Client: The site centres on a strand glutamate of the target, which is hydrogen-bonded to the CDR2 loop of a nanobody. The target is a bacterial NIF system FeS cluster assembly NifU C-terminal domain-containing protein.

Target sequence: MAPLNAPRKLNKTEKIVLKAIDDLRPYLHNDGGDMELVEITSDNRVIVKLLGACKTCSVSPVTMKAGLEENLKLLIPEIVSVEALQE

Starting nanobody: QVQLVESGGGMVQPGGSLRLSCAASGFTFESYYMSWVRRAPGKGPEWVSWITSGGYYILYADSVKGRFTISRDNAKNTLYLQMNSLKPEDTALYYCARAEPIYSPEFWYWGQGTQVTVSS

Here is the predicted structure of the unmutated complex.
Amino acid sequence: MAPLNAPRKLNKTEKIVLKAIDDLRPYLHNDGGDMELVEITSDNRVIVKLLGACKTCSVSPVTMKAGLEENLKLLIPEIVSVEALQE
Amino acid sequence: QVQLVESGGGMVQPGGSLRLSCAASGFTFESYYMSWVRRAPGKGPEWVSWITSGGYYILYADSVKGRFTISRDNAKNTLYLQMNSLKPEDTALYYCARAEPIYSPEFWYWGQGTQVTVSS
Repeated sequence: MAPLNAPRKLNKTEKIVLKAIDDLRPYLHNDGGDMELVEITSDNRVIVKLLGACKTCSVSPVTMKAGLEENLKLLIPEIVSVEALQE
Repeated sequence: QVQLVESGGGMVQPGGSLRLSCAASGFTFESYYMSWVRRAPGKGPEWVSWITSGGYYILYADSVKGRFTISRDNAKNTLYLQMNSLKPEDTALYYCARAEPIYSPEFWYWGQGTQVTVSS
């Protein structure tokens, strides 16, 4: 079978956001945590879910979220914020 | 070794429904994003749907939005595709895939596919 190309239905913003989150996941996995995209709102807020039994969730996830926000704003200037879904 | 086994395909009339399943083994299923990809006769592959590890973010191709529902059960290492309001255009070989749109194809793994045929 010839190699299959990825069927791409993601828009540019989704691709960039998902890639940026995925680049963080190995570091989060090392601490027993994870992060997933929940929504990119119509007013350009990126909502994420912080997952796992992260031993330093209040420190590590906050730092990662802030770094993610800074990086995304460089790549997509229209991004307003990265926000964690409350539980 | 990574193994993906699809099931649930068959022949169905237009407007009908089918539910596809994909049994995964050989990797930590709950840590990977998963996709359904289809290949219609004489056409290249088409992304159908994609779901994140925890299921918090889900995408559909425009052609199936509102009719198809992807889901996963991480406790059973199983990926699902509920297909409703089927059309002849949905006729294809459907693959379960550990294939993320953000990675090169060299990191993708595919099942053998399950055939879905929608005709009168």

Consultant: Every structure and every shift in binding here is computed, and none is measured. Numbering runs sequentially along each chain, without an antibody scheme, and changes are always in the binder.

Client: What happens with tyrosine 56 to tryptophan in CDR2, plus tryptophan 108 to leucine in CDR3?

Consultant: Predicted binding is reduced. At the start, Tyr56 lies against the target's Glu36, Val38 and Lys49, and Trp108 against its Leu4. The mutant has no reliable modelled position, so neither change can be singled out.

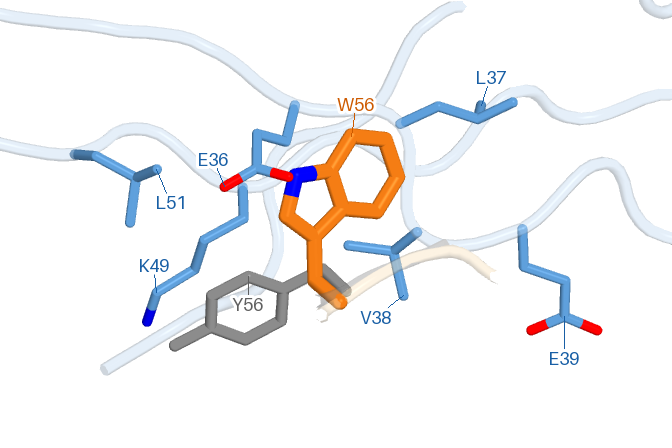
Tyrosine 56 to tryptophan, overlaid on the earlier pose, with the old side chain gray, the new one orange and target residues, including Glu36, Val38 and Lys49, blue. The close-ups each come from a single predicted structure, whose polar contacts are dashed; a bond that most other predictions lack is treated as absent in the text.

Client: And tyrosine 56 to glycine with leucine 59 to isoleucine?

Consultant: This is expected to be a weaker binder than the start. Glycine removes the ring that covers the target strand, while isoleucine reshapes a CDR2 side chain touching target Leu10. Either could matter, as the new contacts are uncertain.

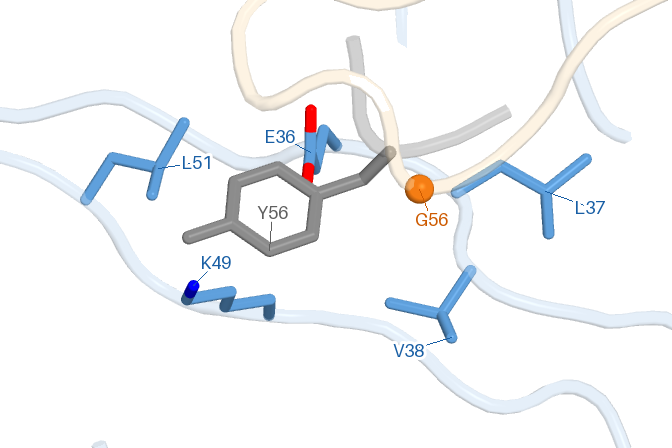
Tyrosine 56 to glycine, beside target Glu36, Val38 and Lys49.

Client: What about serine 53 to asparagine and glycine 54 to asparagine?

Consultant: Computed binding goes down. Both original CDR2 residues make backbone hydrogen bonds to target Glu36, and Ser53 also bonds to target Arg25. The amides may disturb that arrangement, but no dependable pose shows how.

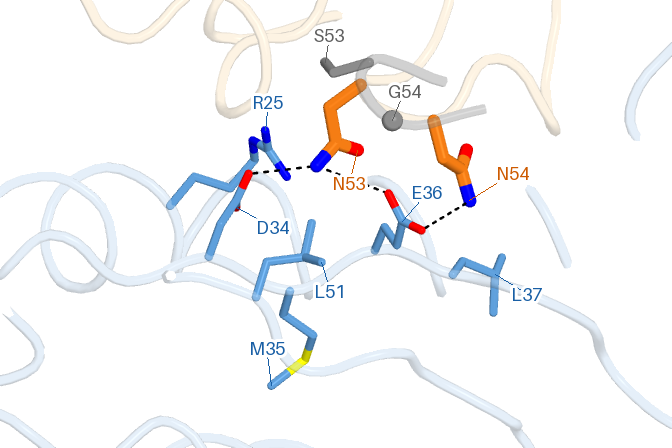
Serine 53 and glycine 54 to asparagine, near target Arg25, Asp34 and Glu36.

Client: Tyrosine 57 to threonine, alone?

Consultant: That is predicted to be damaging. Tyr57 hydrogen-bonds to the target's Glu14 and rests on its Leu18, Leu37 and Val38. The mutant cannot be placed confidently, but threonine is probably too short to cover that hydrophobic patch.

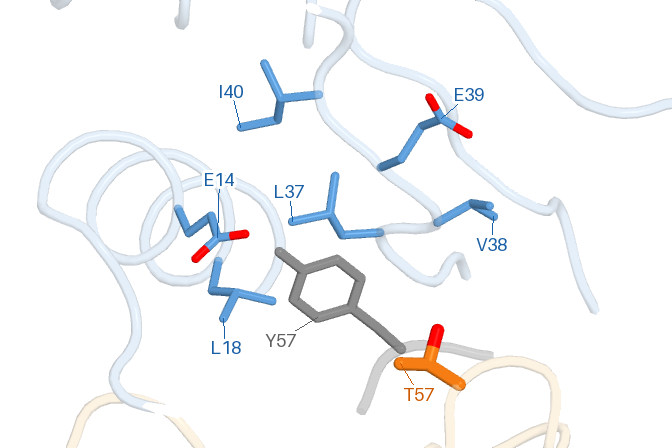
Tyrosine 57 to threonine, with target Glu14, Leu18, Leu37 and Val38.

Client: How do tyrosine 33 to tryptophan and tyrosine 103 to alanine fare?

Consultant: They reduce predicted binding. Tyr33 in CDR1 leans on target Arg25, whereas Tyr103 in CDR3 has no steady partner. The bulkier ring might fit poorly, though paired changes and an uncertain pose leave that open.

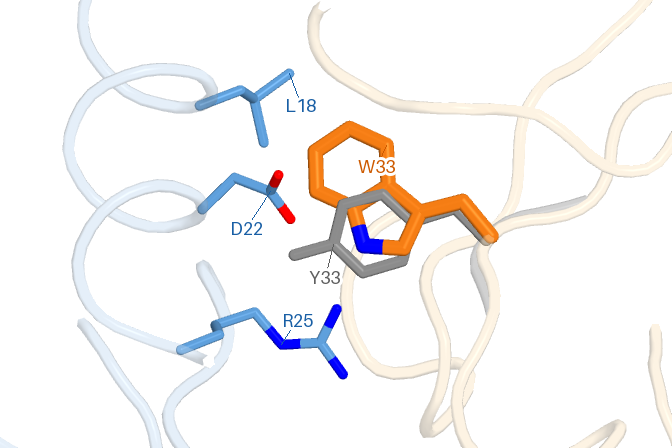
Tyrosine 33 to tryptophan, overlaid on the earlier pose by target Leu18, Asp22 and Arg25.

Client: Glycine 54 to serine with proline 101 to alanine?

Consultant: A weaker binder is expected, with no settled pose. Gly54 bonds to target Glu36 through the backbone, which serine could also do, and Pro101 has no lasting target contact. The contacts don't explain this result.

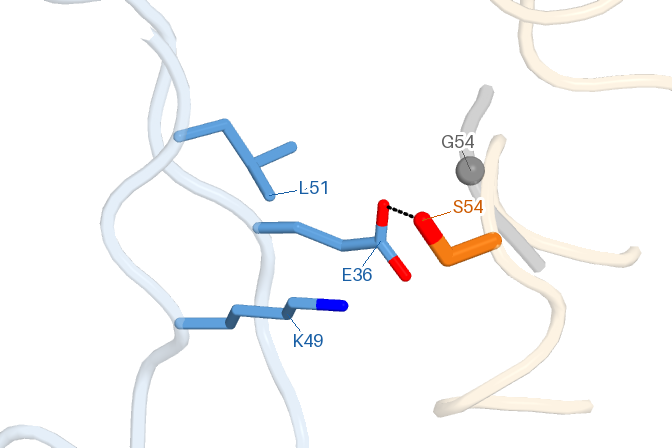
Glycine 54 to serine, near target Glu36, Lys49 and Leu51.

Client: What does serine 53 to tyrosine do?

Consultant: Computed binding goes down. Serine's small hydroxyl group bonds to target Arg25, and a long, rigid ring may not fit the same space. That is an inference, since the mutant's placement is unresolved.

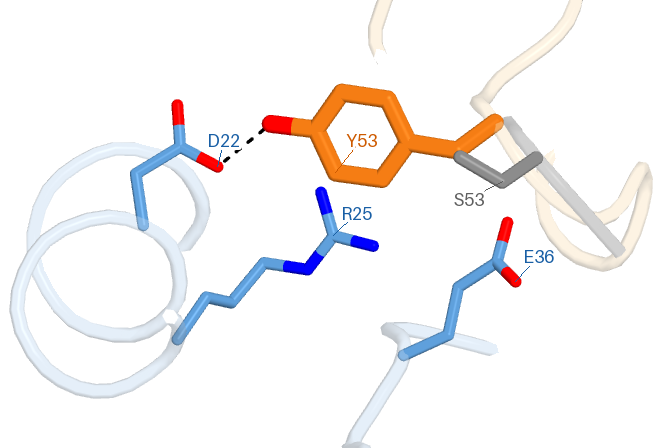
Serine 53 to tyrosine, with target Asp22, Arg25 and Glu36.

Client: In CDR1, serine 31 to arginine and tyrosine 33 to glycine?

Consultant: The pair is predicted to be damaging. Both original residues meet target Arg25, Ser31 by a backbone hydrogen bond and Tyr33 by packing. No trustworthy pose emerges, but adding positive charge near an arginine and removing the ring are both plausible costs.

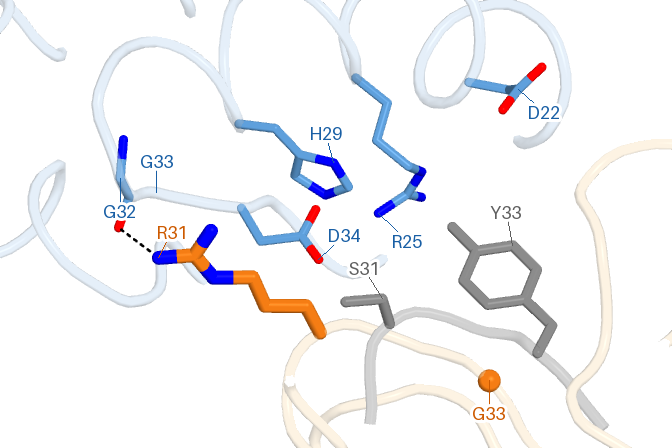
Serine 31 to arginine and tyrosine 33 to glycine, near target Asp22, Arg25 and His29.

Client: And threonine 52 to lysine?

Consultant: Predicted binding is reduced, so the start remains the best design so far. Thr52 hydrogen-bonds to target Glu36. Lysine offers a complementary charge but may be too long for this spot, and its contacts cannot be assigned.

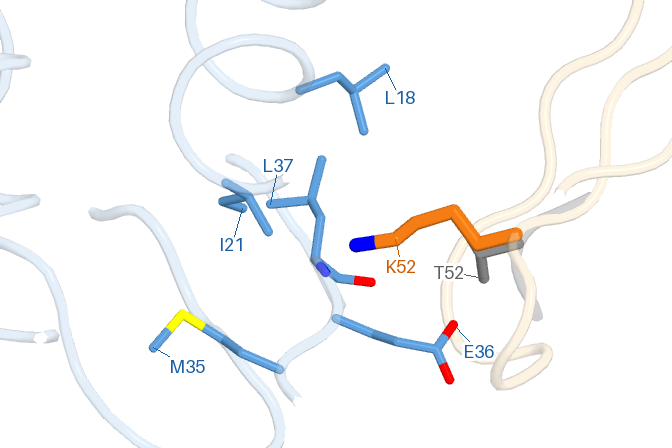
Threonine 52 to lysine, overlaid on the earlier pose by target Leu18, Glu36 and Leu37.

Client: What of glycine 54 to tyrosine with serine 104 to tyrosine?

Consultant: Predicted binding is improved, and both changes carry forward. Tyr54 keeps the backbone bond to target Glu36 and adds packing against that residue and target Leu51. Position 104 in CDR3 has no steady contact before or after. The new packing is the likelier cause, though no mutant isolates it.

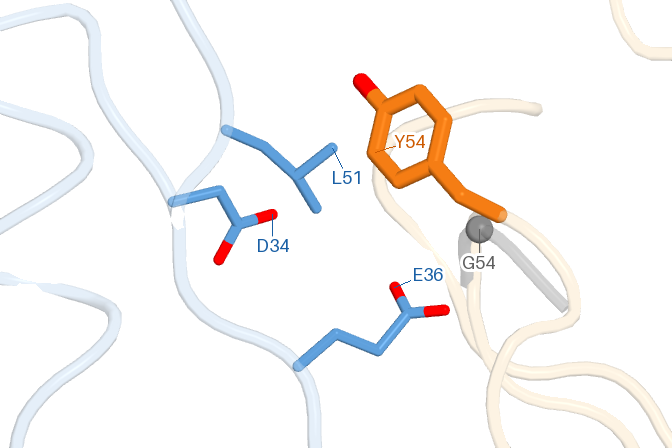
Glycine 54 to tyrosine, beside target Asp34, Glu36 and Leu51.

Client: On that design, tyrosine 57 to phenylalanine?

Consultant: It is predicted to be tolerated, with binding about unchanged, and Tyr57 stays. Phenylalanine loses the hydrogen bond to target Glu14 and the contact with target Val38, yet still lies against Glu14 and Leu37. The ring seems to matter more than its hydroxyl.

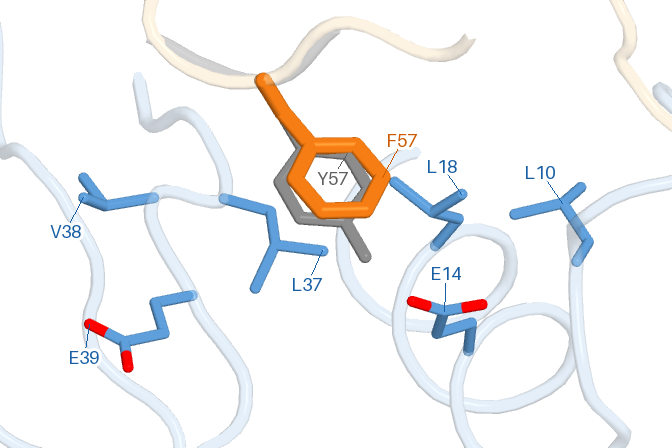
Tyrosine 57 to phenylalanine, with target Glu14, Leu37 and Val38.

Client: Tyrosine 33 to glutamate together with glutamate 100 to glutamine?

Consultant: Computed binding goes down. Glu33 swaps packing on target Arg25 for a salt bridge, but sits near the like charge of target Asp22. Gln100 escapes that same repulsion while giving up its own bridge to Arg25. The binder also shifts, losing hydrogen bonds from Ser53 and Tyr103, so relocating the charge appears to cost contacts elsewhere.

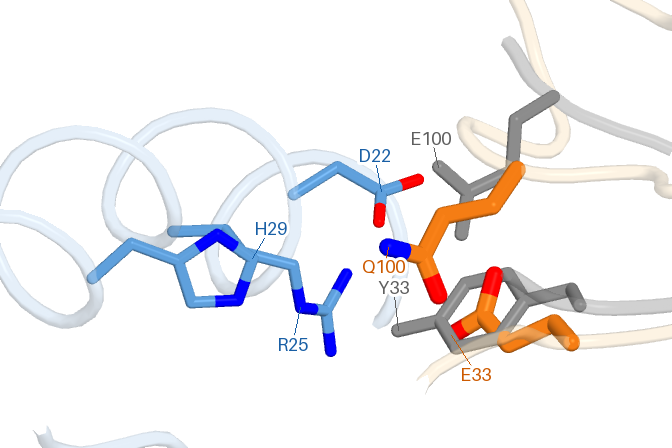
Tyrosine 33 to glutamate and glutamate 100 to glutamine, near target Asp22 and Arg25.

Client: How about tyrosine 56 to aspartate and tyrosine 57 to isoleucine?

Consultant: This is expected to be a far weaker binder than the best design so far, and it finds no convincing pose. Both rings covering the target strand from Glu36 to Val38 are gone, and aspartate may also be repelled by Glu36.

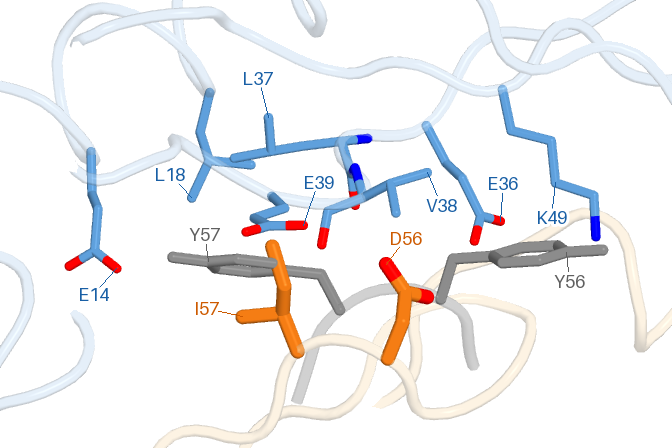
Tyrosine 56 to aspartate and tyrosine 57 to isoleucine, with target Glu14, Glu36, Val38 and Lys49.

Client: Serine 53 to leucine?

Consultant: Computed binding goes up, and leucine is kept. It trades the hydrogen bond to target Arg25 for packing on that residue, and makes a backbone bond to target Glu36. As the pose shifts, Tyr33 bonds to target Asp22 and Tyr54 to target Asp34, although Arg25 loses its Tyr33 packing and Glu100 salt bridge. Leucine may suit arginine's hydrocarbon stem without tyrosine's bulk.

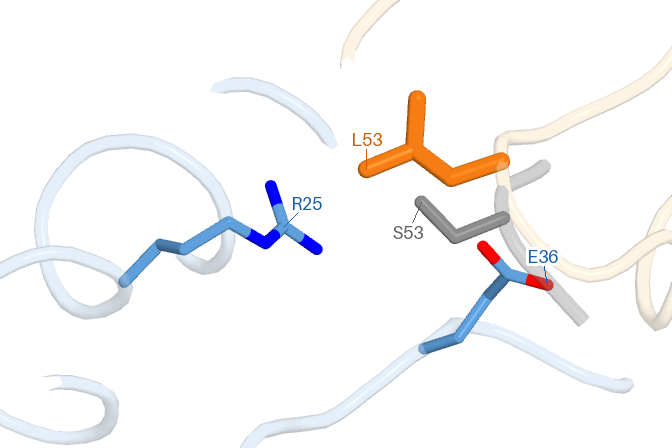
Serine 53 to leucine, beside target Arg25 and Glu36.

Client: And tyrosine 57 to leucine?

Consultant: Predicted binding is reduced. Tyrosine bonds to the target's Glu14 and covers its Leu37, Val38 and Glu39, whereas leucine only grazes the strand. Binder Tyr103 also loses contact with target Lys19. Given the phenylalanine result, position 57 seems to need a flat aromatic face beyond mere hydrophobicity.

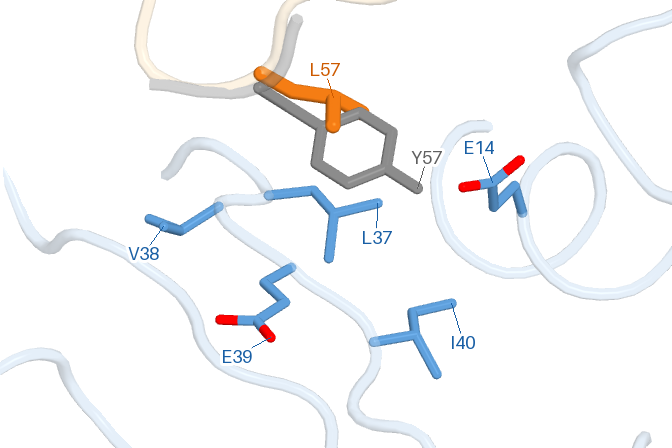
Tyrosine 57 to leucine, with target Glu14, Leu37, Val38 and Glu39.

Client: What about leucine 59 to aspartate with tyrosine 103 to glutamate?

Consultant: Together they are predicted to be advantageous, and both join the best design so far. The local contacts don't explain why. Asp59 loses packing on target Leu10 and sits near negative target Glu14, while Glu103 keeps target Lys19 but loses target Lys15. Glutamate may suit those lysines electrostatically, and new framework contacts may help: Val37 and Pro45 on target Ala6, and Trp47 on target Arg8.

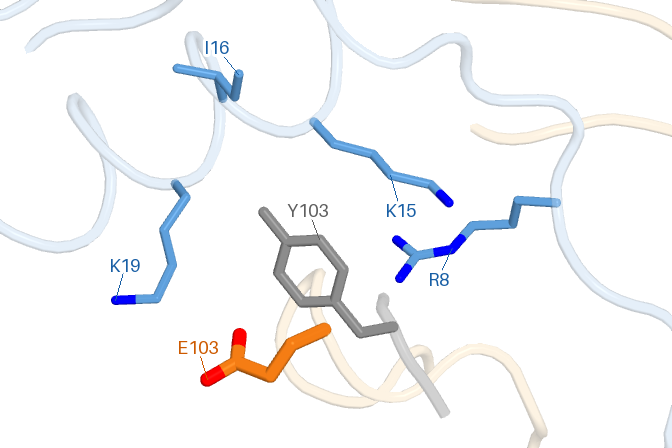
Tyrosine 103 to glutamate, near target Arg8, Lys15 and Lys19.

Client: Isoleucine 102 to tyrosine?

Consultant: Computed binding goes down sharply. Ile102 in CDR3 nestles among the target's Leu10, Lys15 and Leu18, whereas tyrosine reaches its Lys19 and bonds to its Asp22. The binder shifts, gaining a salt bridge from Asp59 to target Arg8 but losing framework packing on target Ala6 and Lys9. The ring probably cannot fit where isoleucine sits.

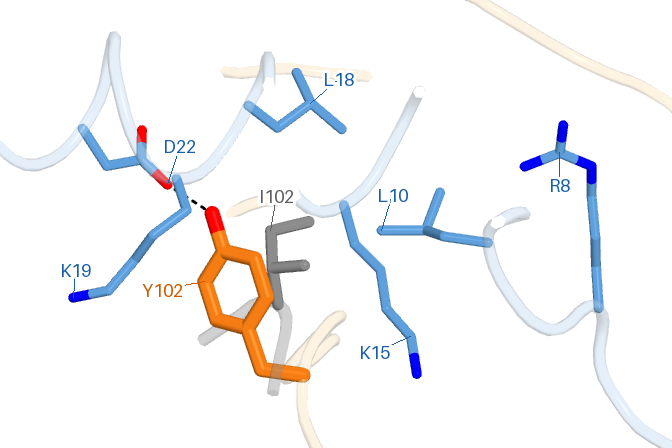
Isoleucine 102 to tyrosine, with target Leu10, Lys15, Leu18, Lys19 and Asp22.

Client: Which design ranks highest overall?

Consultant: The one carrying Leu53, Tyr54, Asp59, Glu103 and Tyr104. Its predicted binding is greatly improved over the start, and its interface is modelled with confidence.

Its sequence: QVQLVESGGGMVQPGGSLRLSCAASGFTFESYYMSWVRRAPGKGPEWVSWITLYGYYIDYADSVKGRFTISRDNAKNTLYLQMNSLKPEDTALYYCARAEPIEYPEFWYWGQGTQVTVSS

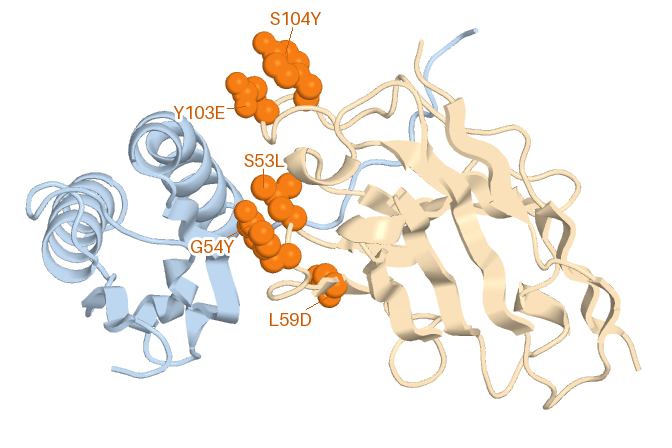
The whole final complex, with the target pale blue, the binder pale orange and side chains that differ from the start as orange spheres.

Client: So what does this target want from a binder?

Consultant: The predictions favor a CDR2 that hydrogen-bonds to target Glu36 through its backbone and a small, polar Thr52. Around that, they favor leucine at 53 against target Arg25, and aromatic rings at 54, 56 and 57 over the strands, with the clearest evidence at 57. Along the target helix, the preferred design has Tyr33 bonding to Asp22 and compact, hydrophobic Ile102 against Leu18. Hydrophobic framework and CDR3 residues, including Trp47, Phe107 and Trp108, hold the target's N-terminal loop.

The predictions argue against lysine at 52, tyrosine at 53 or 102, and nonaromatic residues at 57. Replacing Tyr33 or Tyr56 also looks unfavorable, though that rests on paired changes alone.